# Reviewing a nanobody against a Pseudomonadota DNA-binding protein

The starting design is a 123-residue nanobody that lays its CDR3 along a strand of the target, a DNA-binding protein from Pseudomonadota. Structures and binding changes here are all computed predictions, not measurements.

Target: MKTVLFEVASLEKVMERTKAALRAGKPDKYAHVSFDSAAHMARIMTPLRWGIVEAMTGAGPLGVRELARRLGRDVSAVHADCAALVTSGVIDRTPEGKYLFPFDHVKVQFDLHARAA

Starting design: QVQLVESGGGLVQAGGSLRLSCAASGSISGINVTGWYRQAPGKERELVAAIFSGGSTIYADSVKGRFTISRDNAKNTVYLQMNSLKPEDTAVYYCNFILRQPFPGLVRYENYWGKGTPVTVSS

Computed backbone of the complex, before any changes:
Amino acid sequence: MKTVLFEVASLEKVMERTKAALRAGKPDKYAHVSFDSAAHMARIMTPLRWGIVEAMTGAGPLGVRELARRLGRDVSAVHADCAALVTSGVIDRTPEGKYLFPFDHVKVQFDLHARAA
Amino acid sequence: QVQLVESGGGLVQAGGSLRLSCAASGSISGINVTGWYRQAPGKERELVAAIFSGGSTIYADSVKGRFTISRDNAKNTVYLQMNSLKPEDTAVYYCNFILRQPFPGLVRYENYWGKGTPVTVSS
Repeated sequence: MKTVLFEVASLEKVMERTKAALRAGKPDKYAHVSFDSAAHMARIMTPLRWGIVEAMTGAGPLGVRELARRLGRDVSAVHADCAALVTSGVIDRTPEGKYLFPFDHVKVQFDLHARAA
Repeated sequence: QVQLVESGGGLVQAGGSLRLSCAASGSISGINVTGWYRQAPGKERELVAAIFSGGSTIYADSVKGRFTISRDNAKNTVYLQMNSLKPEDTAVYYCNFILRQPFPGLVRYENYWGKGTPVTVSS
């Protein structure tokens, strides 16, 4: 089972975390998709795109027509959403031209903090 | 999909040497850290050695001076040269690849493990 964590963290935070985990001898258990802000996450992960990611979770590589069939959506619209998800880094495109989300489980977790005083 | 294939394990006498290899297959980008871990029966998995993309290395104290980690970036392969082997080095050895891929406003982090290769050091 491969779990991915969707979170809010900067590149610097991810880099620091990776080094700390290695020094502790315990690399992070989960894969991460780390957005630099909650607003950015909301811009990329629209309701329809969440539907795509849900359908792709644990499914292996899917062609756009098969994915559209599973979702009951227009192929052109699904293709556009998948292309945007690939460009953003959320999903992959295989050399064979299929779309892939290589995870079986998704956790979404991040905190919002009060503005610094 | 990334698959890791380990090789080079086996049975060896104390004082001997083995060289482990781990090759990554599939489409792979953004290798940040590669390394070796080991797990002896009844013990937790522990870091043996790791090499960062910039070339710096980490070794467990128990293997310093005896083990050397190296990599071949063209082949996406990491190696562990194990010299002066001791019975306490007996374990299943696992390779690990950590990928980090930056995108505008987003970073992907992925962690891949091999299936393990057993190493037995007899006295």

Numbering is sequential along each chain, not by antibody convention. The binder's Gly105, Val107 and Tyr109 make backbone hydrogen bonds with target Asp36, Ser34 and His32, and its Arg108 forms a salt bridge with target Asp92. Binder Val33 and Phe52 cover the target's helical Leu22, while framework Tyr37 and Trp113 meet target Pro27. Each step changes the parent, the best design so far.

## Step 1: Asn96 to Phe, Pro102 to Leu

In CDR3, Asn96 grazes target Pro27 and Pro102 has no lasting contact. The pair of changes is predicted to be beneficial and is carried forward. Phe96 reaches target Leu22 and Leu102 meets target Leu11, so either may help by burying nonpolar surface.

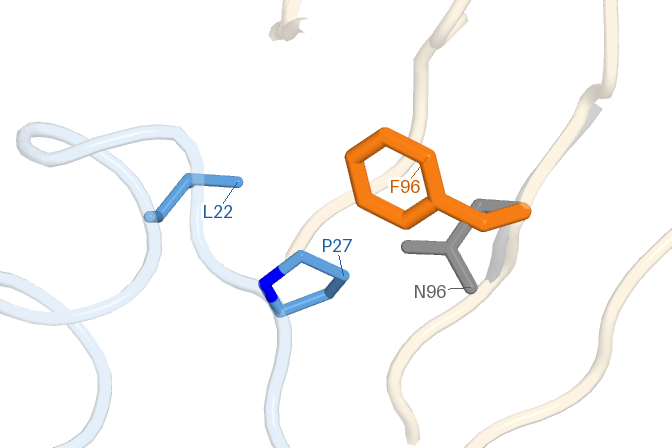
Asn96 to Phe near target Leu22 and Pro27, with the old side chain gray, the new one orange and target residues blue. Each close-up shows one of several predicted models, with close polar atoms joined by dashes; only those that persist from model to model count as bonds in the text.

## Step 2: Leu106 to Ile, Arg108 to Lys

Leu106 rests on target Val33, Phe35 and Gly89; Arg108 touches target Val33, bonds to the Gly89 backbone and pairs with Asp92. The variant ranks about level, so the parent stays. Ile106 lies against target Phe35, His40 and Ser88, and Lys108 keeps both polar links, suggesting that similar chemistry suffices.

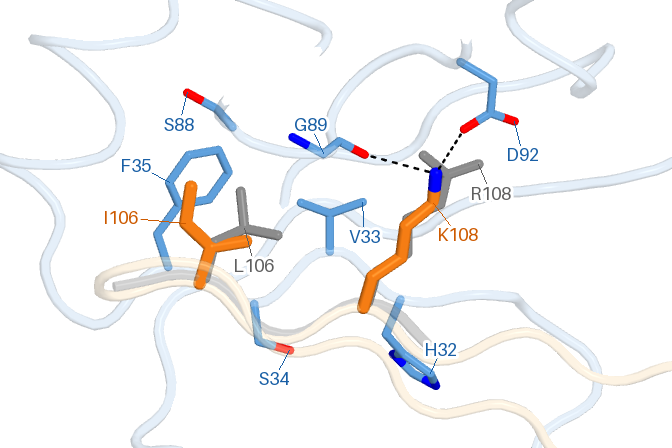
Leu106 to Ile and Arg108 to Lys beside target Phe35, Gly89 and Asp92.

## Step 3: Phe103 to Leu, Gly105 to Lys, Arg108 to Tyr, Tyr109 to Asp

Phe103 covers target Ser88 and Gly89, Gly105 bonds to target Asp36 and His40, and Arg108 holds the salt bridge. Tyr109 contacts target Val14, Thr18 and His32. These changes are expected to hurt and are dropped. The binder adopts another pose in which none of the four holds a contact, perhaps because too many anchors go at once.

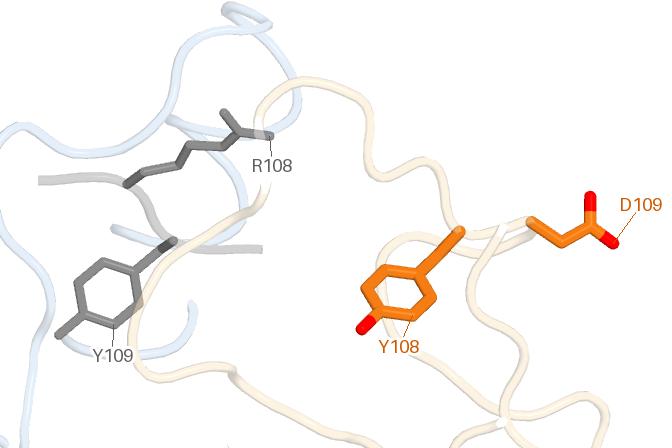
Arg108 to Tyr and Tyr109 to Asp, with the old binder laid onto the new pose and no target residue near enough to draw.

## Step 4: Ile98 to Val, Phe103 to Leu, Arg108 to Ile, Tyr109 to Glu

Ile98 brushes target Thr18; the other three make the contacts just described. This combination ranks worse and is set aside. Glu109 keeps the backbone pairing and bonds to target Thr18, but Val98 loses touch, Leu103 only skims its patch, and Ile108 merely rests on target Gly89. The lost salt bridge is one plausible cost.

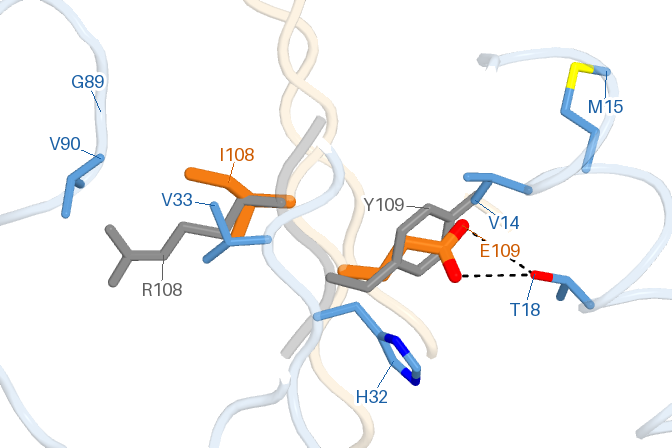
Tyr109 to Glu and Arg108 to Ile near target Val14, Thr18, His32 and Gly89.

## Step 5: Phe96 to Asn, Tyr109 to Thr

Phe96 sits on target Leu22, and Tyr109 on target Val14, Thr18 and His32. The swap is predicted to be neutral, leaving the parent in place. Both rings' packing disappears, yet Thr109 keeps the backbone bond to target His32, which may matter more.

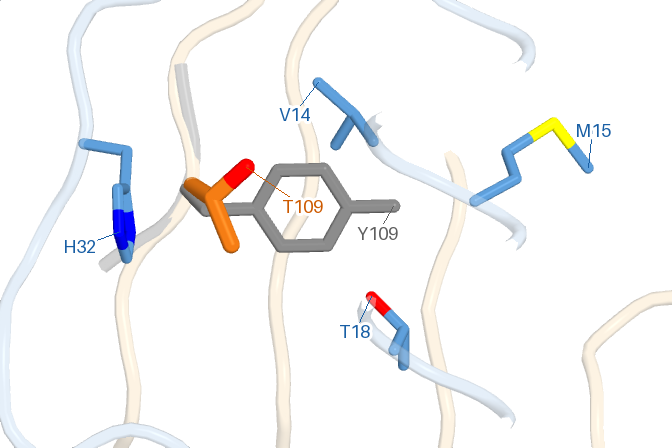
Tyr109 to Thr near target Val14, Thr18 and His32.

## Step 6: Leu106 to Tyr, Tyr109 to Asp

Leu106 lies between target Val33, Phe35 and Gly89, while Tyr109 pairs with target His32. The result is computed to be strongly unfavorable and is discarded. Tyr106 adds bonds to the backbone of target Ser88 and Gly89, and Asp109 keeps the pairing, so contacts alone do not explain it. Burying an acid beside target Val14 could be costly, as could the bulk at 106.

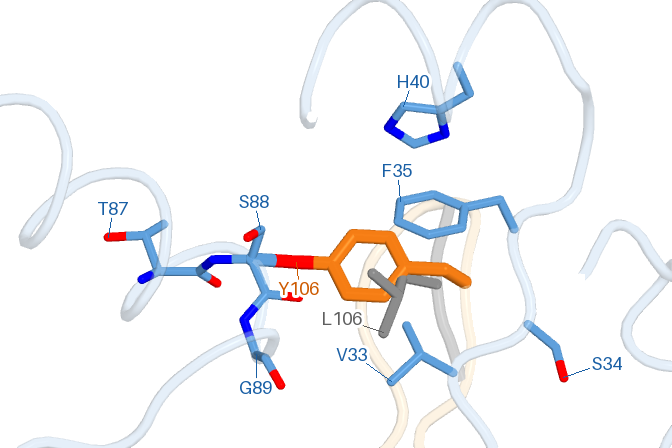
Leu106 to Tyr among target Phe35, Ser88 and Gly89.

## Step 7: Phe103 to Tyr, Tyr109 to Thr, Glu110 to Ile

Binder Phe103 covers target Ser88 and Gly89, and Tyr109 meets target Val14, Thr18 and His32. Glu110 touches the target's own Phe103 and lies close to its Asp92. The trio ranks better and becomes the parent. Tyr103 keeps its packing, Thr109 keeps the backbone bond, and Ile110 grazes target Ala31. Relief of acid–acid repulsion is a likely contributor, though it is not isolated.

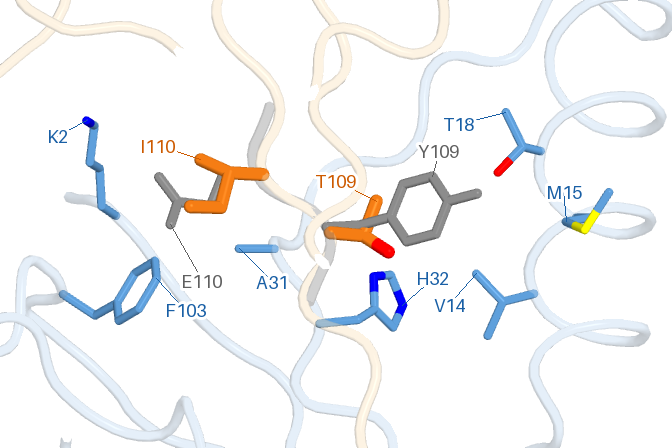
Tyr109 to Thr and Glu110 to Ile near target Thr18, Ala31, His32 and Phe103.

## Step 8: Ile58 to Ala, Arg100 to Phe, Leu106 to Val, Val107 to Ile

Ile58 in CDR2 touches target Arg23, Arg100 target Met15, Leu106 the target's Phe35 patch, and Val107 target Leu11 and Ser34. No net effect is predicted, and the parent stands. Phe100 and Ile107 both reach target Val14, while Ala58 loses contact and Val106 retains only target Phe35. Gains and losses may cancel.

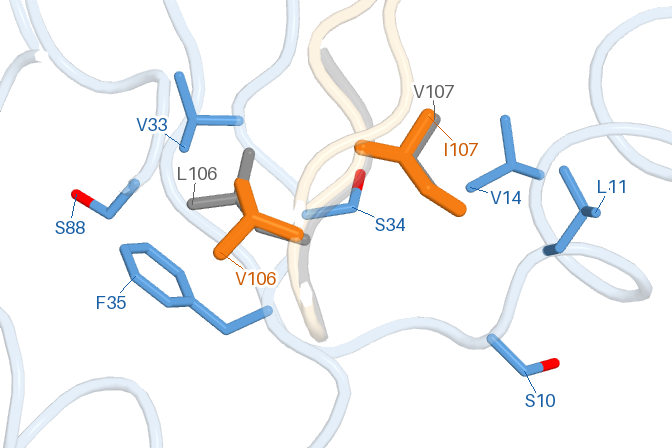
Leu106 to Val and Val107 to Ile near target Leu11, Val14 and Phe35.

## Step 9: Tyr103 to Arg, Arg108 to Gly

Tyr103 lies over target Ser88 and Gly89, and Arg108 engages target Val33, Gly89 and Asp92. The variant ranks far worse and is dropped. Arg103 keeps only target Ser88, and Gly108 hardly reaches target His32. Losing the salt bridge and loosening the paired strand probably both count.

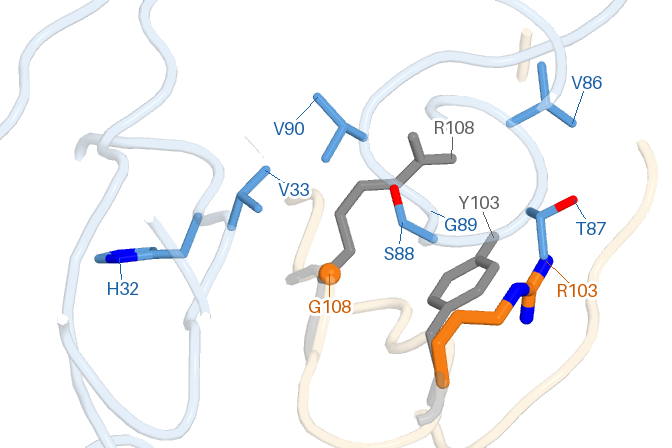
Tyr103 to Arg and Arg108 to Gly near target His32, Ser88 and Gly89.

## Step 10: Asn32 to Ala, Gly54 to Ser, Asn111 to Ser

Asn32 in CDR1 skims target Thr18, Gly54 in CDR2 is free, and Asn111 bonds to the target's Asp28 backbone. The set is computed to be neutral and is not kept. Ala32 and Ser54 hold no contact, while Ser111 makes a backbone bond with target Lys2, possibly an even trade.

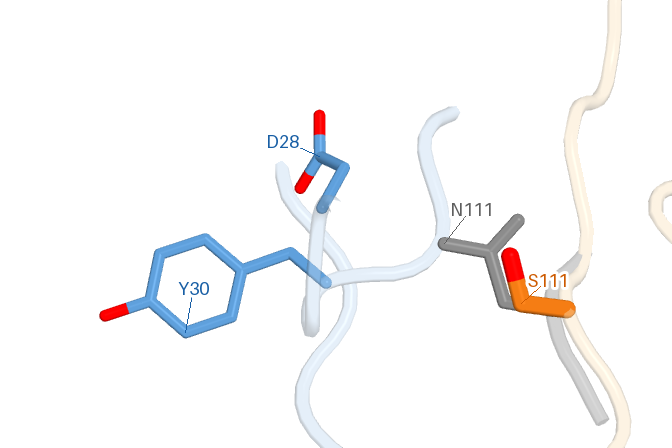
Asn111 to Ser near target Asp28 and Tyr30.

## Step 11: Ile98 to Val, Arg100 to Leu, Asn111 to Ser

Ile98 brushes target Thr18 and Leu22, Arg100 leans on target Met15, and Asn111 bonds to target Asp28. The ranking is essentially unchanged, as is the parent. Leu100 covers target Val14 and Met15, while Val98 and Ser111 make only glancing contacts. Position 100 seems to supply packing rather than charge.

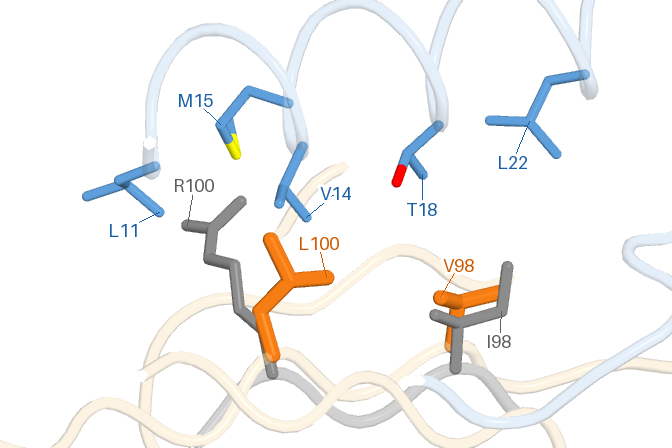
Arg100 to Leu and Ile98 to Val along target Val14, Met15 and Thr18.

## Step 12: Asn32 to Ala, Gly54 to Ser

Of these two, only Asn32 approaches the target, at Thr18. The pair is expected to make little difference and is left behind. Neither replacement holds a contact, consistent with peripheral positions.

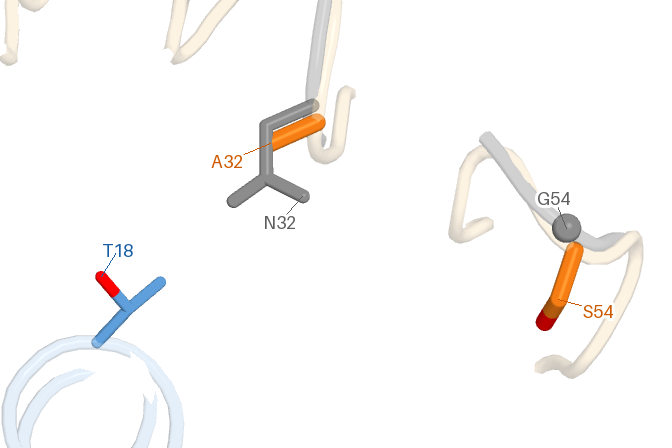
Asn32 to Ala and Gly54 to Ser, with target Thr18.

## Step 13: Ile28 to Thr, Ser29 to Asp, Asn32 to Ala, Phe96 to Asn

In CDR1, Ile28 and Ser29 have no lasting contact and Asn32 grazes target Thr18; Phe96 rests on target Leu22. Together the changes are computed to be favorable, giving a new parent. None of the new residues holds a contact, but framework Leu47 gains a backbone bond with target Gly25, and binder Ile58 moves onto target Leu22. The benefit may come from reseating the binder, and no single change can be credited.

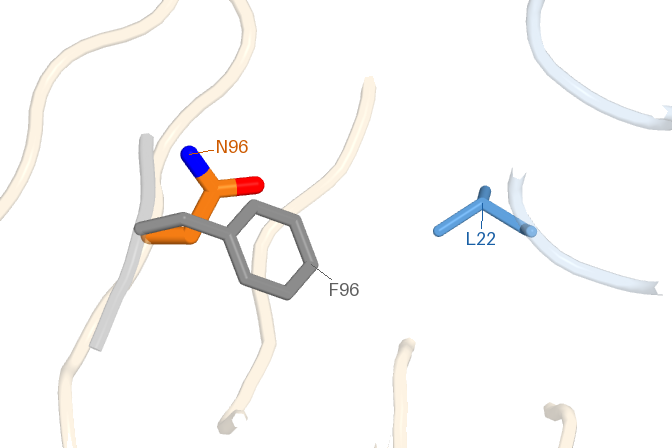
Phe96 to Asn beside target Leu22.

## Step 14: Ile58 to Val, Tyr103 to Phe

Ile58 now touches target Leu22, and Tyr103 covers target Ser88 and Gly89. This variant ranks alongside the parent, which stays. Val58 loosens its contact and Phe103 packs as before, so the hydroxyl appears dispensable.

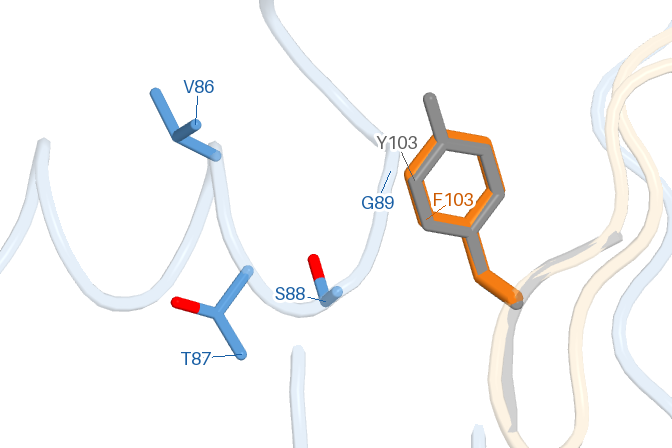
Tyr103 to Phe over target Ser88 and Gly89.

## Step 15: Arg100 to Gly, Gly105 to Ala, Val107 to Ile

Arg100 meets target Met15, Gly105 pairs with target Asp36, and Val107 engages target Leu11 and Ser34. The changes are predicted to be deleterious and are dropped. Ala105 and Ile107 keep their backbone bonds and add target His40 and Val14 respectively, but Gly100 touches nothing and Leu47 leaves target Gly25. Lost packing at 100 or a strained turn at 105 may be responsible.

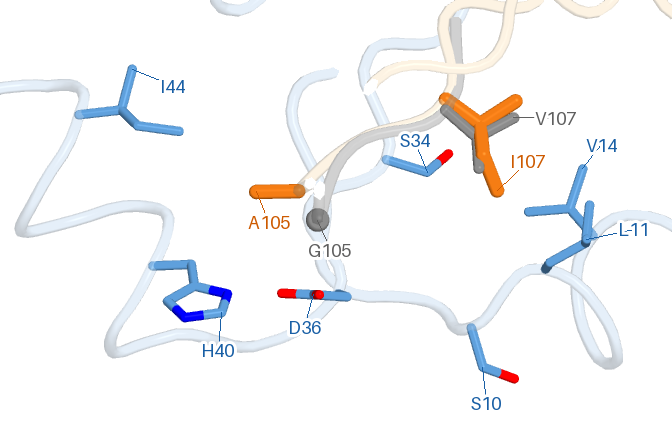
Val107 to Ile and Gly105 to Ala near target Leu11, Val14, Asp36 and His40.

## Step 16: Ile58 to Gln, Arg100 to Val, Pro104 to Tyr, Leu106 to Gly

Ile58 touches target Leu22, Arg100 target Met15, and Leu106 the target's Phe35 patch; Pro104 skims target His40. The set is expected to hurt badly and is discarded. Tyr104 engages target His40 and Val100 keeps target Met15, but Gln58 and Gly106 make only faint contacts and Leu47 loses its backbone bond. Emptying the hydrophobic site at 106 is a likely cause.

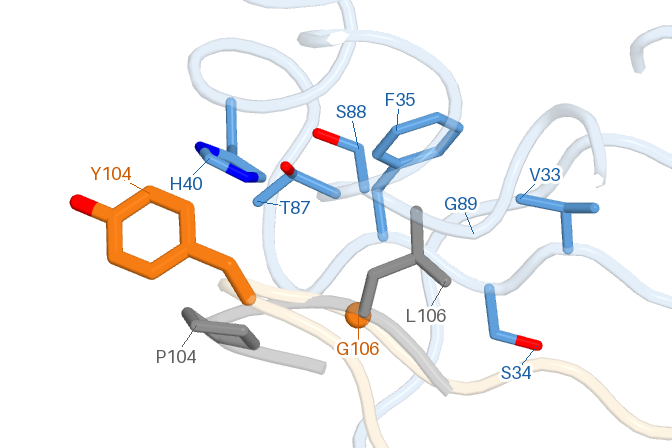
Leu106 to Gly and Pro104 to Tyr near target Val33, Phe35 and His40.

## The best design

The design from step 13 ranks far better than the start, with a confidently predicted interface. It carries Thr28, Asp29, Ala32, Leu102, Tyr103, Thr109 and Ile110.

Final design: QVQLVESGGGLVQAGGSLRLSCAASGSTDGIAVTGWYRQAPGKERELVAAIFSGGSTIYADSVKGRFTISRDNAKNTVYLQMNSLKPEDTAVYYCNFILRQLYPGLVRTINYWGKGTPVTVSS

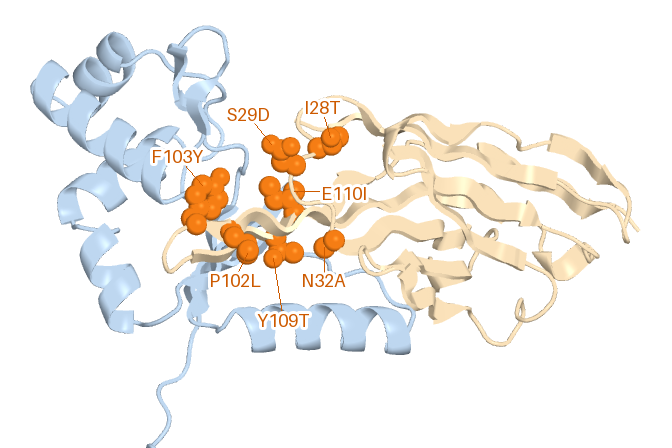
The final complex, target pale blue and binder pale orange, with side chains that differ from the start as orange spheres.

## What this target wants

The predictions favor a CDR3 whose positions 105, 107 and 109 pair with the backbone of target Asp36, Ser34 and His32. They favor Arg or Lys at 108 for target Asp92, an aliphatic side chain at 106 against target Phe35, and Phe or Tyr at 103 over target Ser88 and Gly89. Binder Leu102 and Val107 cover target Leu11, and position 100 accepts Arg, Leu or Phe against target Met15. Binder Val33, Leu47, Phe52 and Ile58 give target Leu22 a nonpolar seat.

The predictions argue against acids at 109, an acid at 110 near target Asp92, glycine at 100, 106 or 108, and tyrosine at 106. Each appears only in combined changes, so these warnings remain inferences.